# Fitting an antibody to an acidic site on a Nocardia lipoprotein

Charged groups are comfortable in water, so a binder that covers them must replace the interactions they lose. This site on a DUF7373 family lipoprotein from Nocardia poses that problem, mixing aspartates with lysine and nonpolar side chains across helix, strand and loop.

Target sequence: MHGRSDLTSRLFTDTKVDAFALDDSGVYRTADAAAAARLIAGFVDQATDSFAVIDPPPGLPDAKCLKKLDDPVVIDLSADYQCYIAYDRYVGNVGASQVQDLYQQAAAQYKLLAAGH

Starting antibody Fv: VH: EVQLQESGPSLVKPSQTLSLTCSVTGDSIDFVLYSWIRKFPGNKLEYMGYISASGRTFYHPSLKSRISITRDTSKNQYYLQLNSVTTEDTATYYCASSERNVWGAGTTVTVSS VL: DIVLTQSPATLSVTPGDSVSLSCRASQSVDYLLHWYQQKSHESPRLLIKYATTLQSGIPSRFSGSGSGTDFTLSINSVETEDFGMYFCQQTNSRLQTFGGGTKLEIK

Structure prediction before any mutation:
């Protein structure tokens, strides 16, 4: 594992996000499954003013997926559609410009997390 | 199951503050965004605003000067305050979460002398 | 503000008829358009989410179509329990908005 970020409450003001590490593949590693869930909730909360929550892919009911609003507070180059996927203590993020591509990438990301851990 | 219940007065006099409570059961309010929505006589729906899981708010621009949405995480409750009410604020008030696909039962508030 | 215009305002039908309700947005809302039914003294009931996704427990005679600015709720073979108010809602902006509603009533 390379590339570590000890992101804490200052990035997730008034949330219950625990410490985590970020690897070179863009995978977040947390203390346990509960910490992974809190990290995802923290990402969704940070996105609230710029993204709407949308349904997850049918096979991943615990994934959290987002669609960029037409009036985002932060204007950036991030993909219009994003998902956060958990497997145990690990969290992945995928993005796409269309929802069906997003769902395919989310399923692929989950398989990679499960196979690698 | 997530359930939402609005509570508060059914009658408020003009110029007073309307205060409503949304009690949440079956979920912790720390995880999702919650909204206040009202329905006027004549079946017009208005989105009043939201409070995020971390407590950030967004308000309808026409209400921004007199609305406040707050929470108490220890009680698992959200609150609506609407200051300086007039008879035009007579409506049924709902709390809701689109992420949980749930609306409260609604509480009807009449603003009258 | 994104204005949602529903038409017709009132739709009078006989049970067994098939109907379509229109919702037009003043600007694109992508797929973030939702349909609700509301009967007297009840909370709104979500029928269709994201333009086309039928919600669990909703009869298959309901369907949604459209994207962008033009959306349709279809009811194939209206039943007596279907009469009431129907609203569209968009969630593509922080200021979410609702249409003015269509009243579906018995002829």
């Amino acid at each position: 594992m390379h590339g570590r970020s000890d992101l804490t409450s200052r990035l997730f003001t008034d949330t219950k996000v625990d410490a985590f590490a970020l690897d070179d593949s863009g995978v977040y590693r947390t203390a346990d499954a509960a910490a992974a869930a809190r990290l995802i909730a923290g990402f969704v909360d940070q996105a609230t003013d710029s993204f709407a929550v949308i349904d997850p892919p049918p096979g991943l009911p615990d994934a959290k997926c987002l669609k960029k609003l037409d009036d985002p507070v932060v204007i950036d180059l991030s993909a219009d559609y994003q998902c956060y996927i958990a497997y145990d203590r690990y969290v992945g993020n995928v993005g796409a410009s269309q929802v069906q591509d997003l769902y395919q990438q989310a399923a692929a990301q989950y398989k990679l997390l499960a196979a690698g851990h | 199951e997530v359930q939402l219940q609005e509570s508060g007065p059914s009658l408020v006099k003009p110029s007073q503050t309307l205060s409503l409570t949304c009690s949440v059961t079956g979920d912790s309010i720390d995880f999702v965004l919650y909204s206040w929505i009202r329905k006027f006589p004549g079946n017009k729906l208005e989105y009043m605003g939201y409070i995020s899981a971390s407590g950030r708010t967004f308000y309808h621009p026409s209400l921004k000067s007199r609305i406040s949405i707050t929470r108490d995480t220890s009680k698992n409750q959200y609150y609506l305050q609407l200051n300086s009410v007039t008879t035009e604020d007579t409506a049924t008030y709902y709390c809701a979460s689109s992420e949980r696909n749930v609306w409260g039962a609604g509480t009807t508030v009449t603003v009258s002398s | 503000d994104i204005v949602l215009t529903q038409s017709p305002a009132t739709l009078s039908v006989t049970p067994g008829d098939s109907v379509s309700l229109s919702c037009r947005a003043s600007q694109s809302v992508d797929y973030l358009l939702h349909w609700y039914q509301q009967k007297s003294h009840e909370s709104p009931r979500l029928l269709i989410k994201y333009a086309t996704t039928l919600q669990s427990g909703i009869p298959s005679r309901f369907s949604g179509s459209g994207s962008g600015t033009d959306f349709t709720l279809s009811i194939n073979s209206v039943e007596t329990e279907d009469f009431g108010m129907y609203f569209c809602q968009q969630t593509n902006s922080r200021l979410q908005t609702f249409g003015g509603g269509t009243k579906l009533e018995i002829k």

All structures and outcomes here are computed predictions, untested by experiment. The prefixes H: and L: mark the binder's heavy and light chains, unprefixed residues belong to the target, and numbering is sequential along each chain. Each round mutates the parent, the best design so far, and only an improvement replaces it.

## Round 1: H:S52K/L:N92L

Does H:S52K/L:N92L strengthen, weaken or preserve binding?

Result: It weakens it, by this estimate. In CDR-H2, H:S52 hydrogen-bonds to D45 and rests against T48 on the target helix. Lysine instead bonds to T48 and the D45 backbone and forms a salt bridge with D49, while H:L33 loses T48 and H:Y50 loses both T48 and D49. In CDR-L3, leucine keeps the backbone bond between L:N92 and D70 but trades a hydrogen bond to K67 for packing. This round alone cannot separate the two effects.

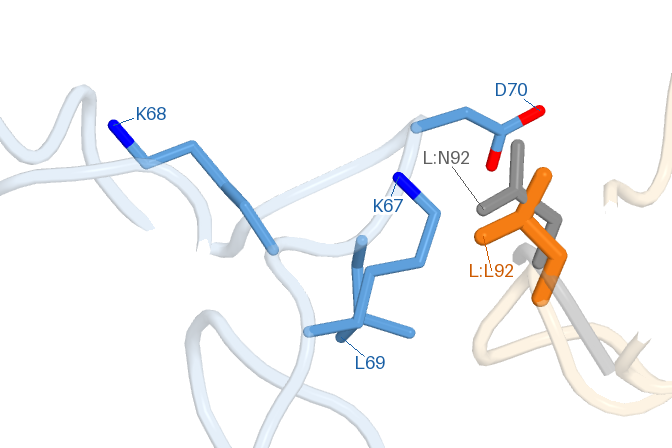
L:N92L beside K67 and D70, with the old side chain gray, the new one orange and target residues blue. The close-ups each come from a single predicted structure, whose polar contacts are dashed; a bond that most other predictions lack is treated as absent in the text.

## Round 2: H:S52K

Does H:S52K alone push affinity up or down?

Result: Down, in the prediction. Lysine again reaches D49, but H:L33 and H:Y50 come away from T48, and H:A53 stops packing against D45. The small serine probably lets its neighbors sit close to the helix, which seems worth more than an added salt bridge.

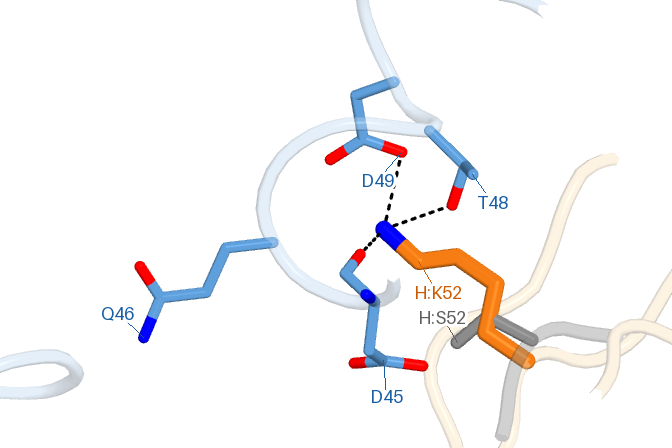
H:S52K with D45, T48 and D49.

## Round 3: H:S54N

Does H:S54N compromise binding relative to the parent?

Result: Yes, predicted binding falls sharply. Like serine, asparagine hydrogen-bonds to D45 through both backbone and side chain, and it adds packing there. Elsewhere the light chain gains some packing, but the bonds from H:Y50 to D49 and L:Q27 to D70 disappear. The local contacts do not explain so large a loss.

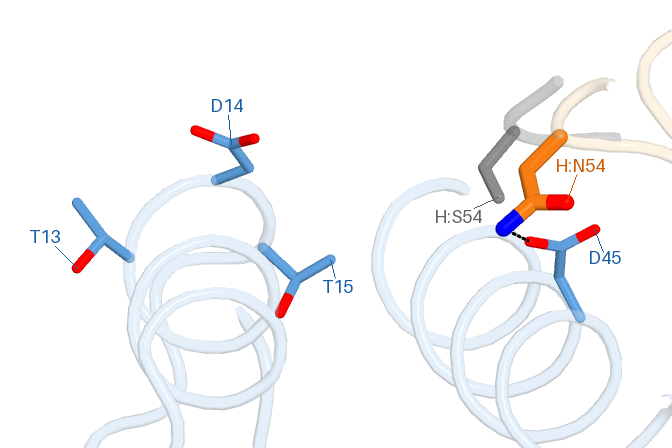
H:S54N near D14, T15 and D45.

## Round 4: H:R56D

What is your estimate for H:R56D: stronger, weaker or unchanged binding?

Result: Far weaker, as computed. H:R56 in CDR-H2 forms salt bridges with D45 and D49 and bonds to the D45 backbone. With aspartate there, the binder cannot be placed reliably. The likely cause is that a negative charge now faces two carboxylates that have lost their positive partner.

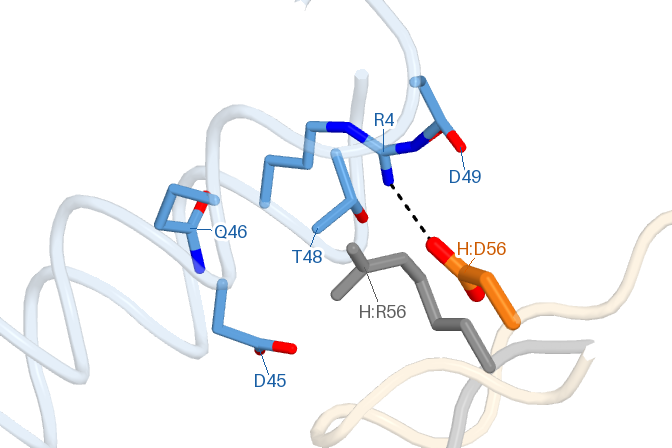
H:R56D with D45, T48 and D49.

## Round 5: L:L32Q/L:Y50L

Which way does L:L32Q/L:Y50L move affinity?

Result: Neither way appreciably, in the model. L:L32 in CDR-L1 packs against K67, whereas glutamine only grazes the strand surface. In CDR-L2, leucine keeps the packing of L:Y50 against I54 and D55 but has no hydroxyl to bond to the V53 backbone. That bond appears dispensable in this pairing. The parent stays.

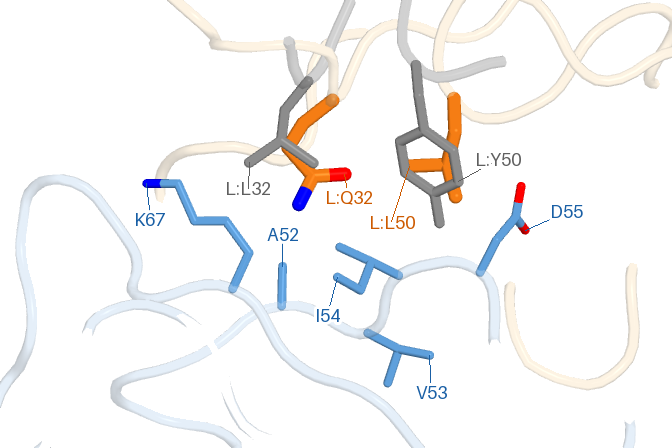
L:L32Q/L:Y50L beside V53, I54, D55 and K67.

## Round 6: L:D30L/L:L32F

Is binding compromised by L:D30L/L:L32F?

Result: Yes, severely, by this prediction. L:D30 forms a salt bridge with K67 and a hydrogen bond with Y81, and leucine can make neither. Phenylalanine adds I54 to the K67 contact of L:L32, while L:R94 loses V73 and its backbone bond to D71. The missing charge pair, the bulky ring or both could be responsible.

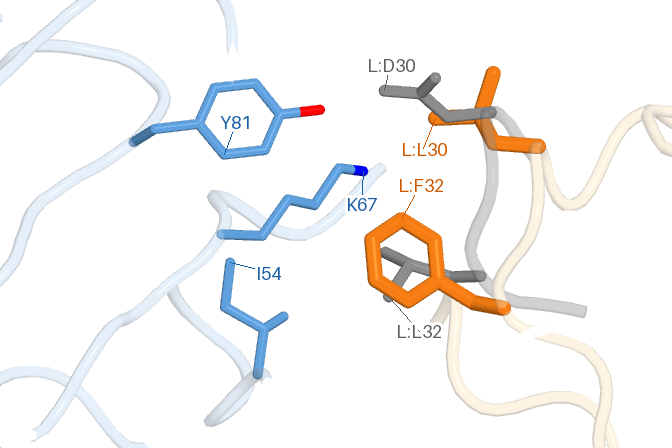
L:D30L/L:L32F with I54, K67 and Y81.

## Round 7: L:L32Y

Would you expect L:L32Y to strengthen, weaken or preserve binding?

Result: It weakens it greatly, by this estimate. Leucine lies against K67, but tyrosine leaves no dependable binding arrangement to inspect. A rigid aromatic ring may not fit here, which would also cast suspicion on the phenylalanine of round 6.

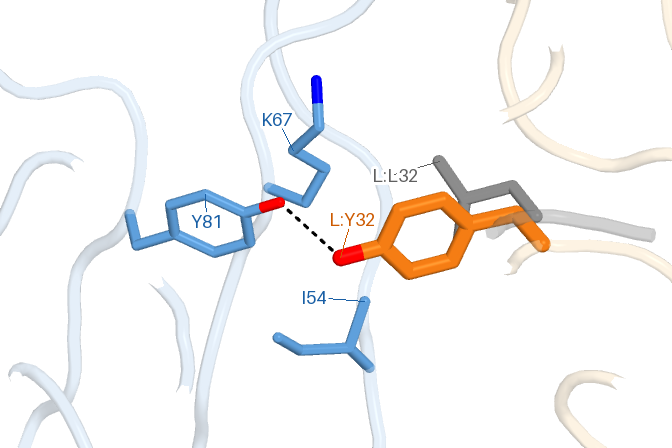
L:L32Y near I54, K67 and Y81.

## Round 8: L:S93I

Does L:S93I raise or lower affinity?

Result: Neither, it seems from the prediction. L:S93 only brushes the target loop from L69 to D71. Isoleucine packs against D71, and D70 gains a hydrogen bond from L:N92 while losing one from L:Q27. Nonpolar contact with an aspartate probably offers little, and the mutation is not kept.

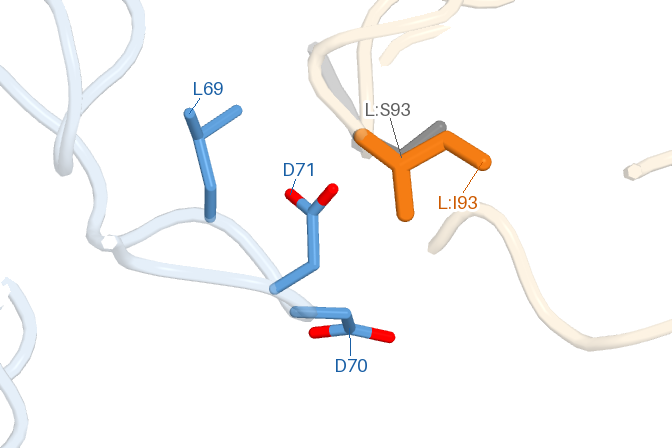
L:S93I beside L69, D70 and D71.

## Round 9: L:L32D/L:R94H

Does L:L32D/L:R94H impair binding compared with the parent?

Result: Yes, the computed loss is large. In the parent, L:L32 meets K67, while L:R94 lies along D49, L69 and V73 and holds D71 by a backbone hydrogen bond and a salt bridge. The mutant has no trustworthy placement. Adding an acid and removing a positive charge plausibly suits this acidic site poorly, though neither mutation can be singled out.

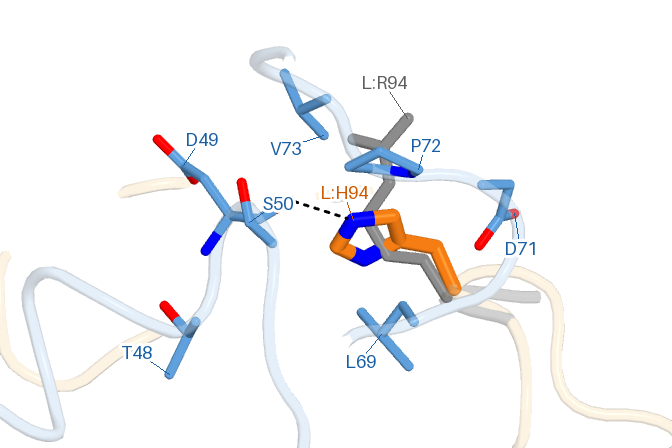
L:R94H among D49, L69, D71 and V73.

## Round 10: L:Y31F

Is binding stronger, weaker or preserved with L:Y31F?

Result: Stronger, by this estimate. L:Y31 in CDR-L1 hardly reaches Y81, whereas phenylalanine packs against I54, K67 and Y81. Removing the hydroxyl probably lets the ring settle onto this patch, including the hydrocarbon stem of the lysine, without burying a polar group. L:Y31F is carried forward in the new parent.

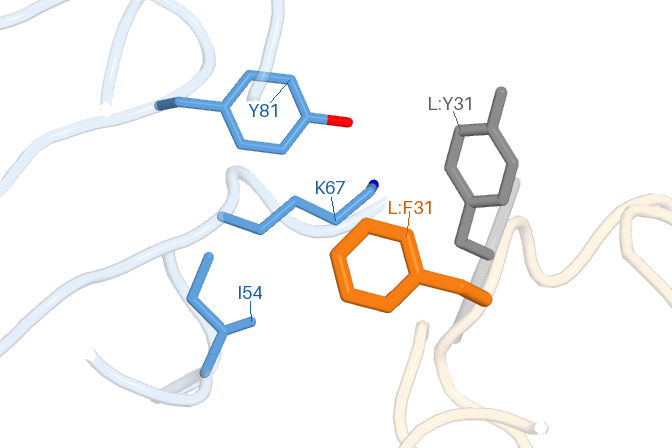
L:Y31F with I54, K67 and Y81.

## Round 11: H:S54T/H:R56K

In your opinion, does H:S54T/H:R56K send affinity up or down?

Result: Down, as modelled. Threonine keeps the side-chain bond to D45 and adds packing, but loses the backbone bond. Lysine bonds to T48 and pairs with D49 alone, where arginine's broad charged group spans both D45 and D49. Despite a new salt bridge from L:K49 to D55, these conservative changes may together leave D45 too loosely held.

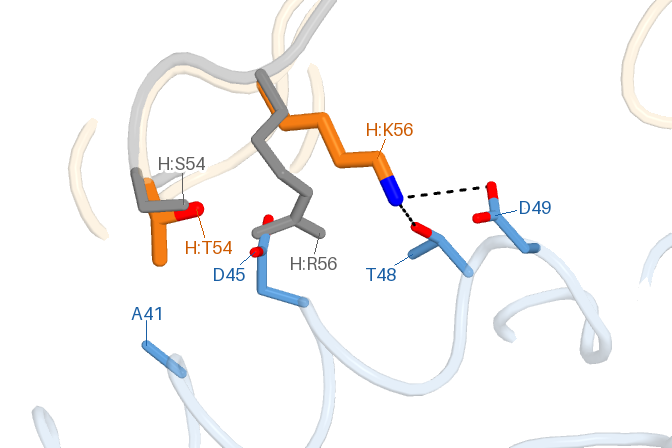
H:S54T/H:R56K near A41, D45, T48 and D49, with the old binder laid onto the new pose.

## Round 12: H:S54Y/L:L32I

Does H:S54Y/L:L32I compromise binding?

Result: Yes, it is predicted to. Tyrosine keeps the backbone bond to D45 and packs against G42 and D45, giving up serine's side-chain bond. Isoleucine touches K67 as leucine does. Along the helix, H:S52 and H:A53 lose packing, and H:Y50 loses its bond to nearby D49. These contacts alone do not tell us which mutation is costly.

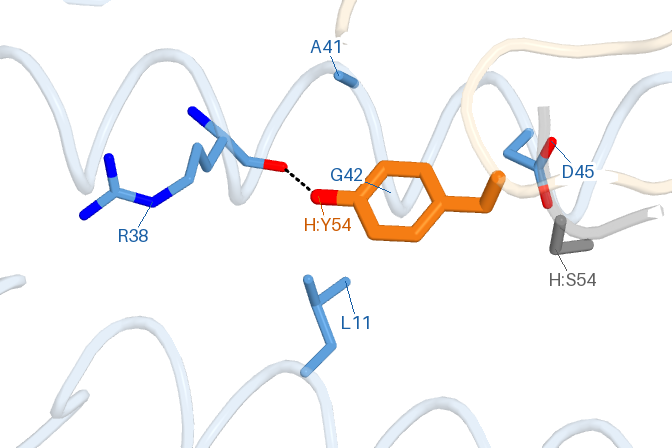
H:S54Y beside A41, G42 and D45.

## Round 13: H:A53D/L:D30Q

Will H:A53D/L:D30Q strengthen, weaken or maintain binding?

Result: It weakens it greatly, in this prediction. H:A53 sits against D45 and bonds to it through the backbone, while L:D30 pairs with K67. Neither replacement keeps a stable contact, the binder shifts, and H:F31 leaves R38 and A41. Repulsion from D45 and loss of the K67 salt bridge are both plausible causes.

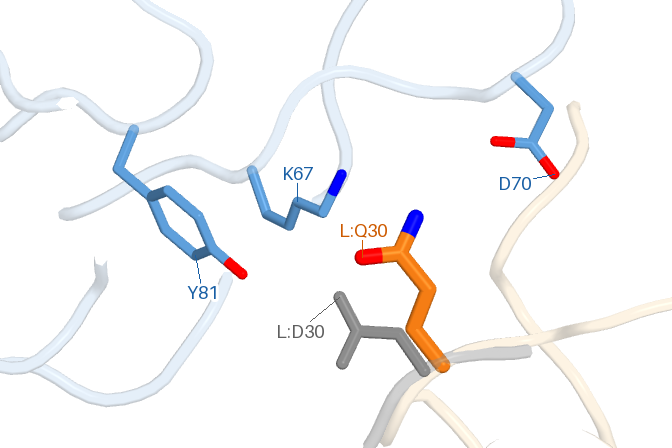
L:D30Q with K67, D70 and Y81.

## Round 14: H:S54Y

Does H:S54Y by itself move affinity up or down?

Result: Neither direction, by this estimate. Tyrosine gives up the side-chain bond to D45 but keeps the backbone one, spreads over T15, K16, V17 and the helix, and bonds to the R38 backbone. These gains may offset losses that include the H:Y50 bond to D49. The parent stays, and the comparison implicates L:L32I in round 12, alone or in combination with the tyrosine.

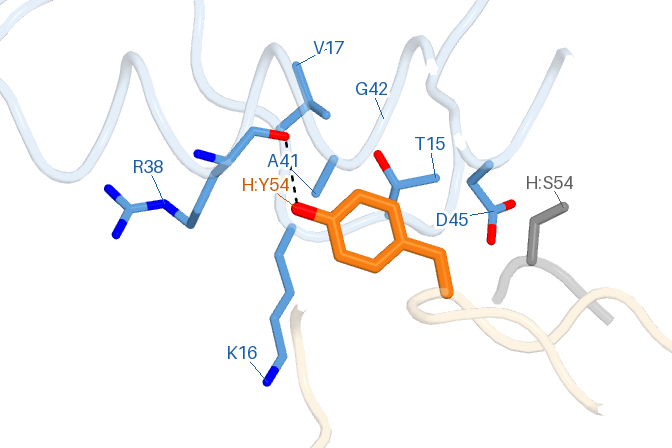
H:S54Y among T15, K16, V17, R38 and D45.

## Round 15: H:R100P/L:S93E

Does binding suffer with H:R100P/L:S93E?

Result: No, its predicted binding roughly matches the parent's. H:R100 in CDR-H3 lies near the like-charged K64, and proline removes that encounter without making a lasting contact. Glutamate, like L:S93, only skims the target loop. Any relief from repulsion may be cancelled by lost packing at R38 and T48. Neither mutation is kept.

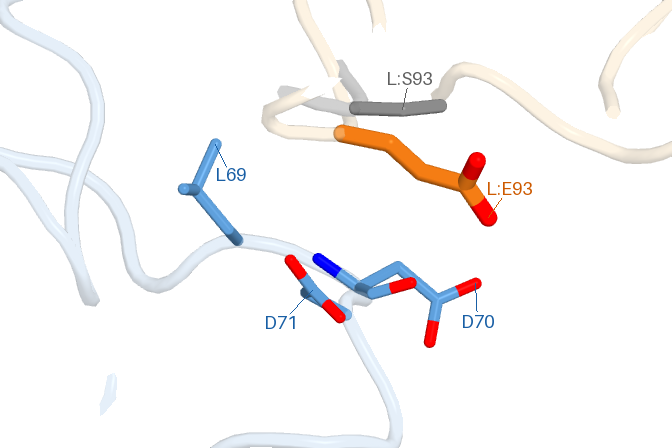
L:S93E near L69, D70 and D71.

## Round 16: H:L33P/L:L32M

What is your best guess for H:L33P/L:L32M: stronger, weaker or similar binding?

Result: Stronger, as computed. Proline in CDR-H1 largely gives up the contact of H:L33 with T48, while methionine packs against I54 as well as the K67 that L:L32 touches. The gain comes even though L:D30 loses its bond to Y81 and H:F31 leaves A41. A flexible, unbranched side chain may fit beside K67 better than a ring or branch, but neither mutation is tested alone. Both join L:Y31F in the parent.

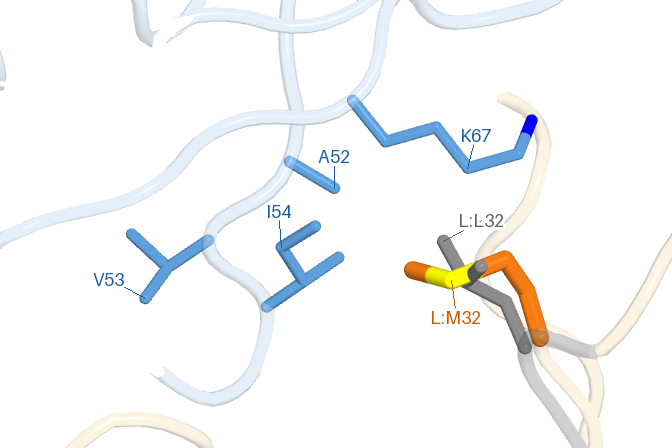
L:L32M beside A52, V53, I54 and K67.

## Round 17: H:S52R/H:A53P

Which way does H:S52R/H:A53P push affinity?

Result: Down, in the model. Arginine reaches D49 much as lysine does in round 2, replacing serine's bond to D45 with one to its backbone. Proline has no amide hydrogen and so cannot donate alanine's backbone bond to D45. H:R56 also loses its hold on D45. Either mutation could be disturbing the network around this aspartate.

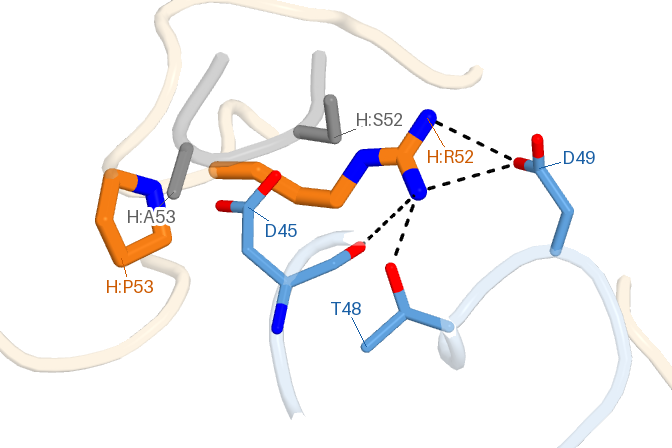
H:S52R/H:A53P with D45, T48 and D49.

## Round 18: L:R94H

Does L:R94H alone compromise binding relative to the parent?

Result: Yes, by this prediction. Histidine keeps the packing against D49, L69 and V73 and the backbone bond to D71, and adds bonds to the T48 and D71 backbones. However, H:Y50 loses its bond to D49 and H:S52 its packing against T48. Arginine has no D71 salt bridge in this parent, but its charge may still suit the acidic surroundings better than a mostly neutral histidine.

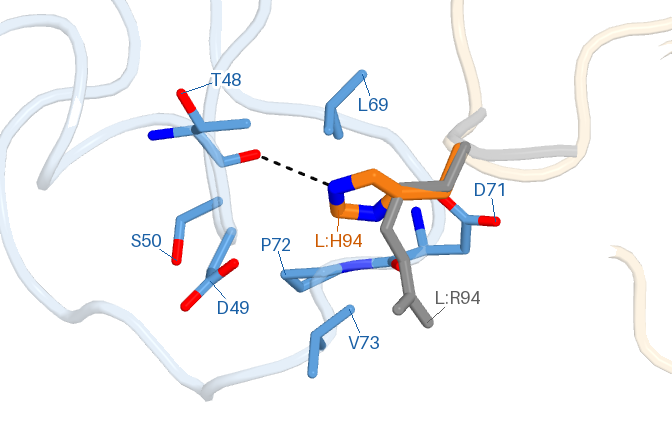
L:R94H among T48, D49, L69, D71 and V73.

## The design with H:L33P/L:Y31F/L:L32M

The best design is the parent from round 16. It is predicted to bind far better than the start, with a confidently modelled interface.

Final sequence: VH: EVQLQESGPSLVKPSQTLSLTCSVTGDSIDFVPYSWIRKFPGNKLEYMGYISASGRTFYHPSLKSRISITRDTSKNQYYLQLNSVTTEDTATYYCASSERNVWGAGTTVTVSS VL: DIVLTQSPATLSVTPGDSVSLSCRASQSVDFMLHWYQQKSHESPRLLIKYATTLQSGIPSRFSGSGSGTDFTLSINSVETEDFGMYFCQQTNSRLQTFGGGTKLEIK

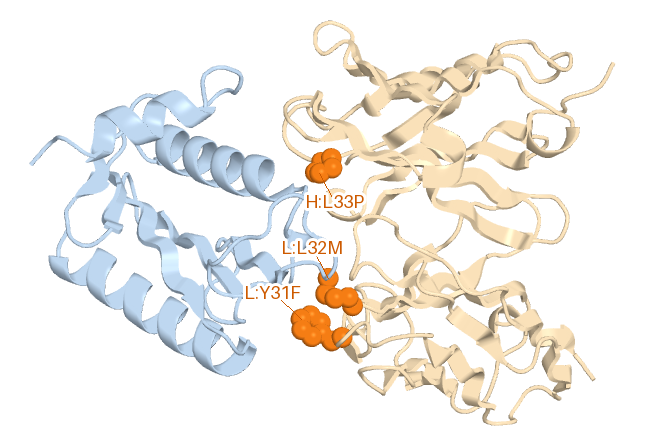
The whole final complex, with the target pale blue, the binder pale orange and the side chains of H:L33P/L:Y31F/L:L32M as orange spheres.

## What this target wants from a binder

Around D45, T48 and D49, the predictions favor a compact CDR-H2 network. Small residues at H:S52, H:A53 and H:S54 hydrogen-bond to D45, H:Y50 meets T48 and D49, and H:R56 spans both acids. Tyrosine is tolerated in place of H:S54 while asparagine is not, so size alone is no guide there.

Around I54, K67 and Y81, they favor an acid at L:D30 beside nonpolar packing from L:F31 and L:M32. Only the phenylalanine's benefit is isolated, since the evidence for aspartate and methionine comes from paired mutations. Along the loop from L69 to V73, L:N92 supplies a backbone bond and L:R94 is better left as arginine, while L:S93 tolerates change.

The predictions argue against long positive side chains in place of H:S52, acids facing D45, tyrosine and perhaps other rings in place of L:M32, and removing the charge partner of K67. A new contact tends to help little when it costs the existing ones around D45, T48 and D49.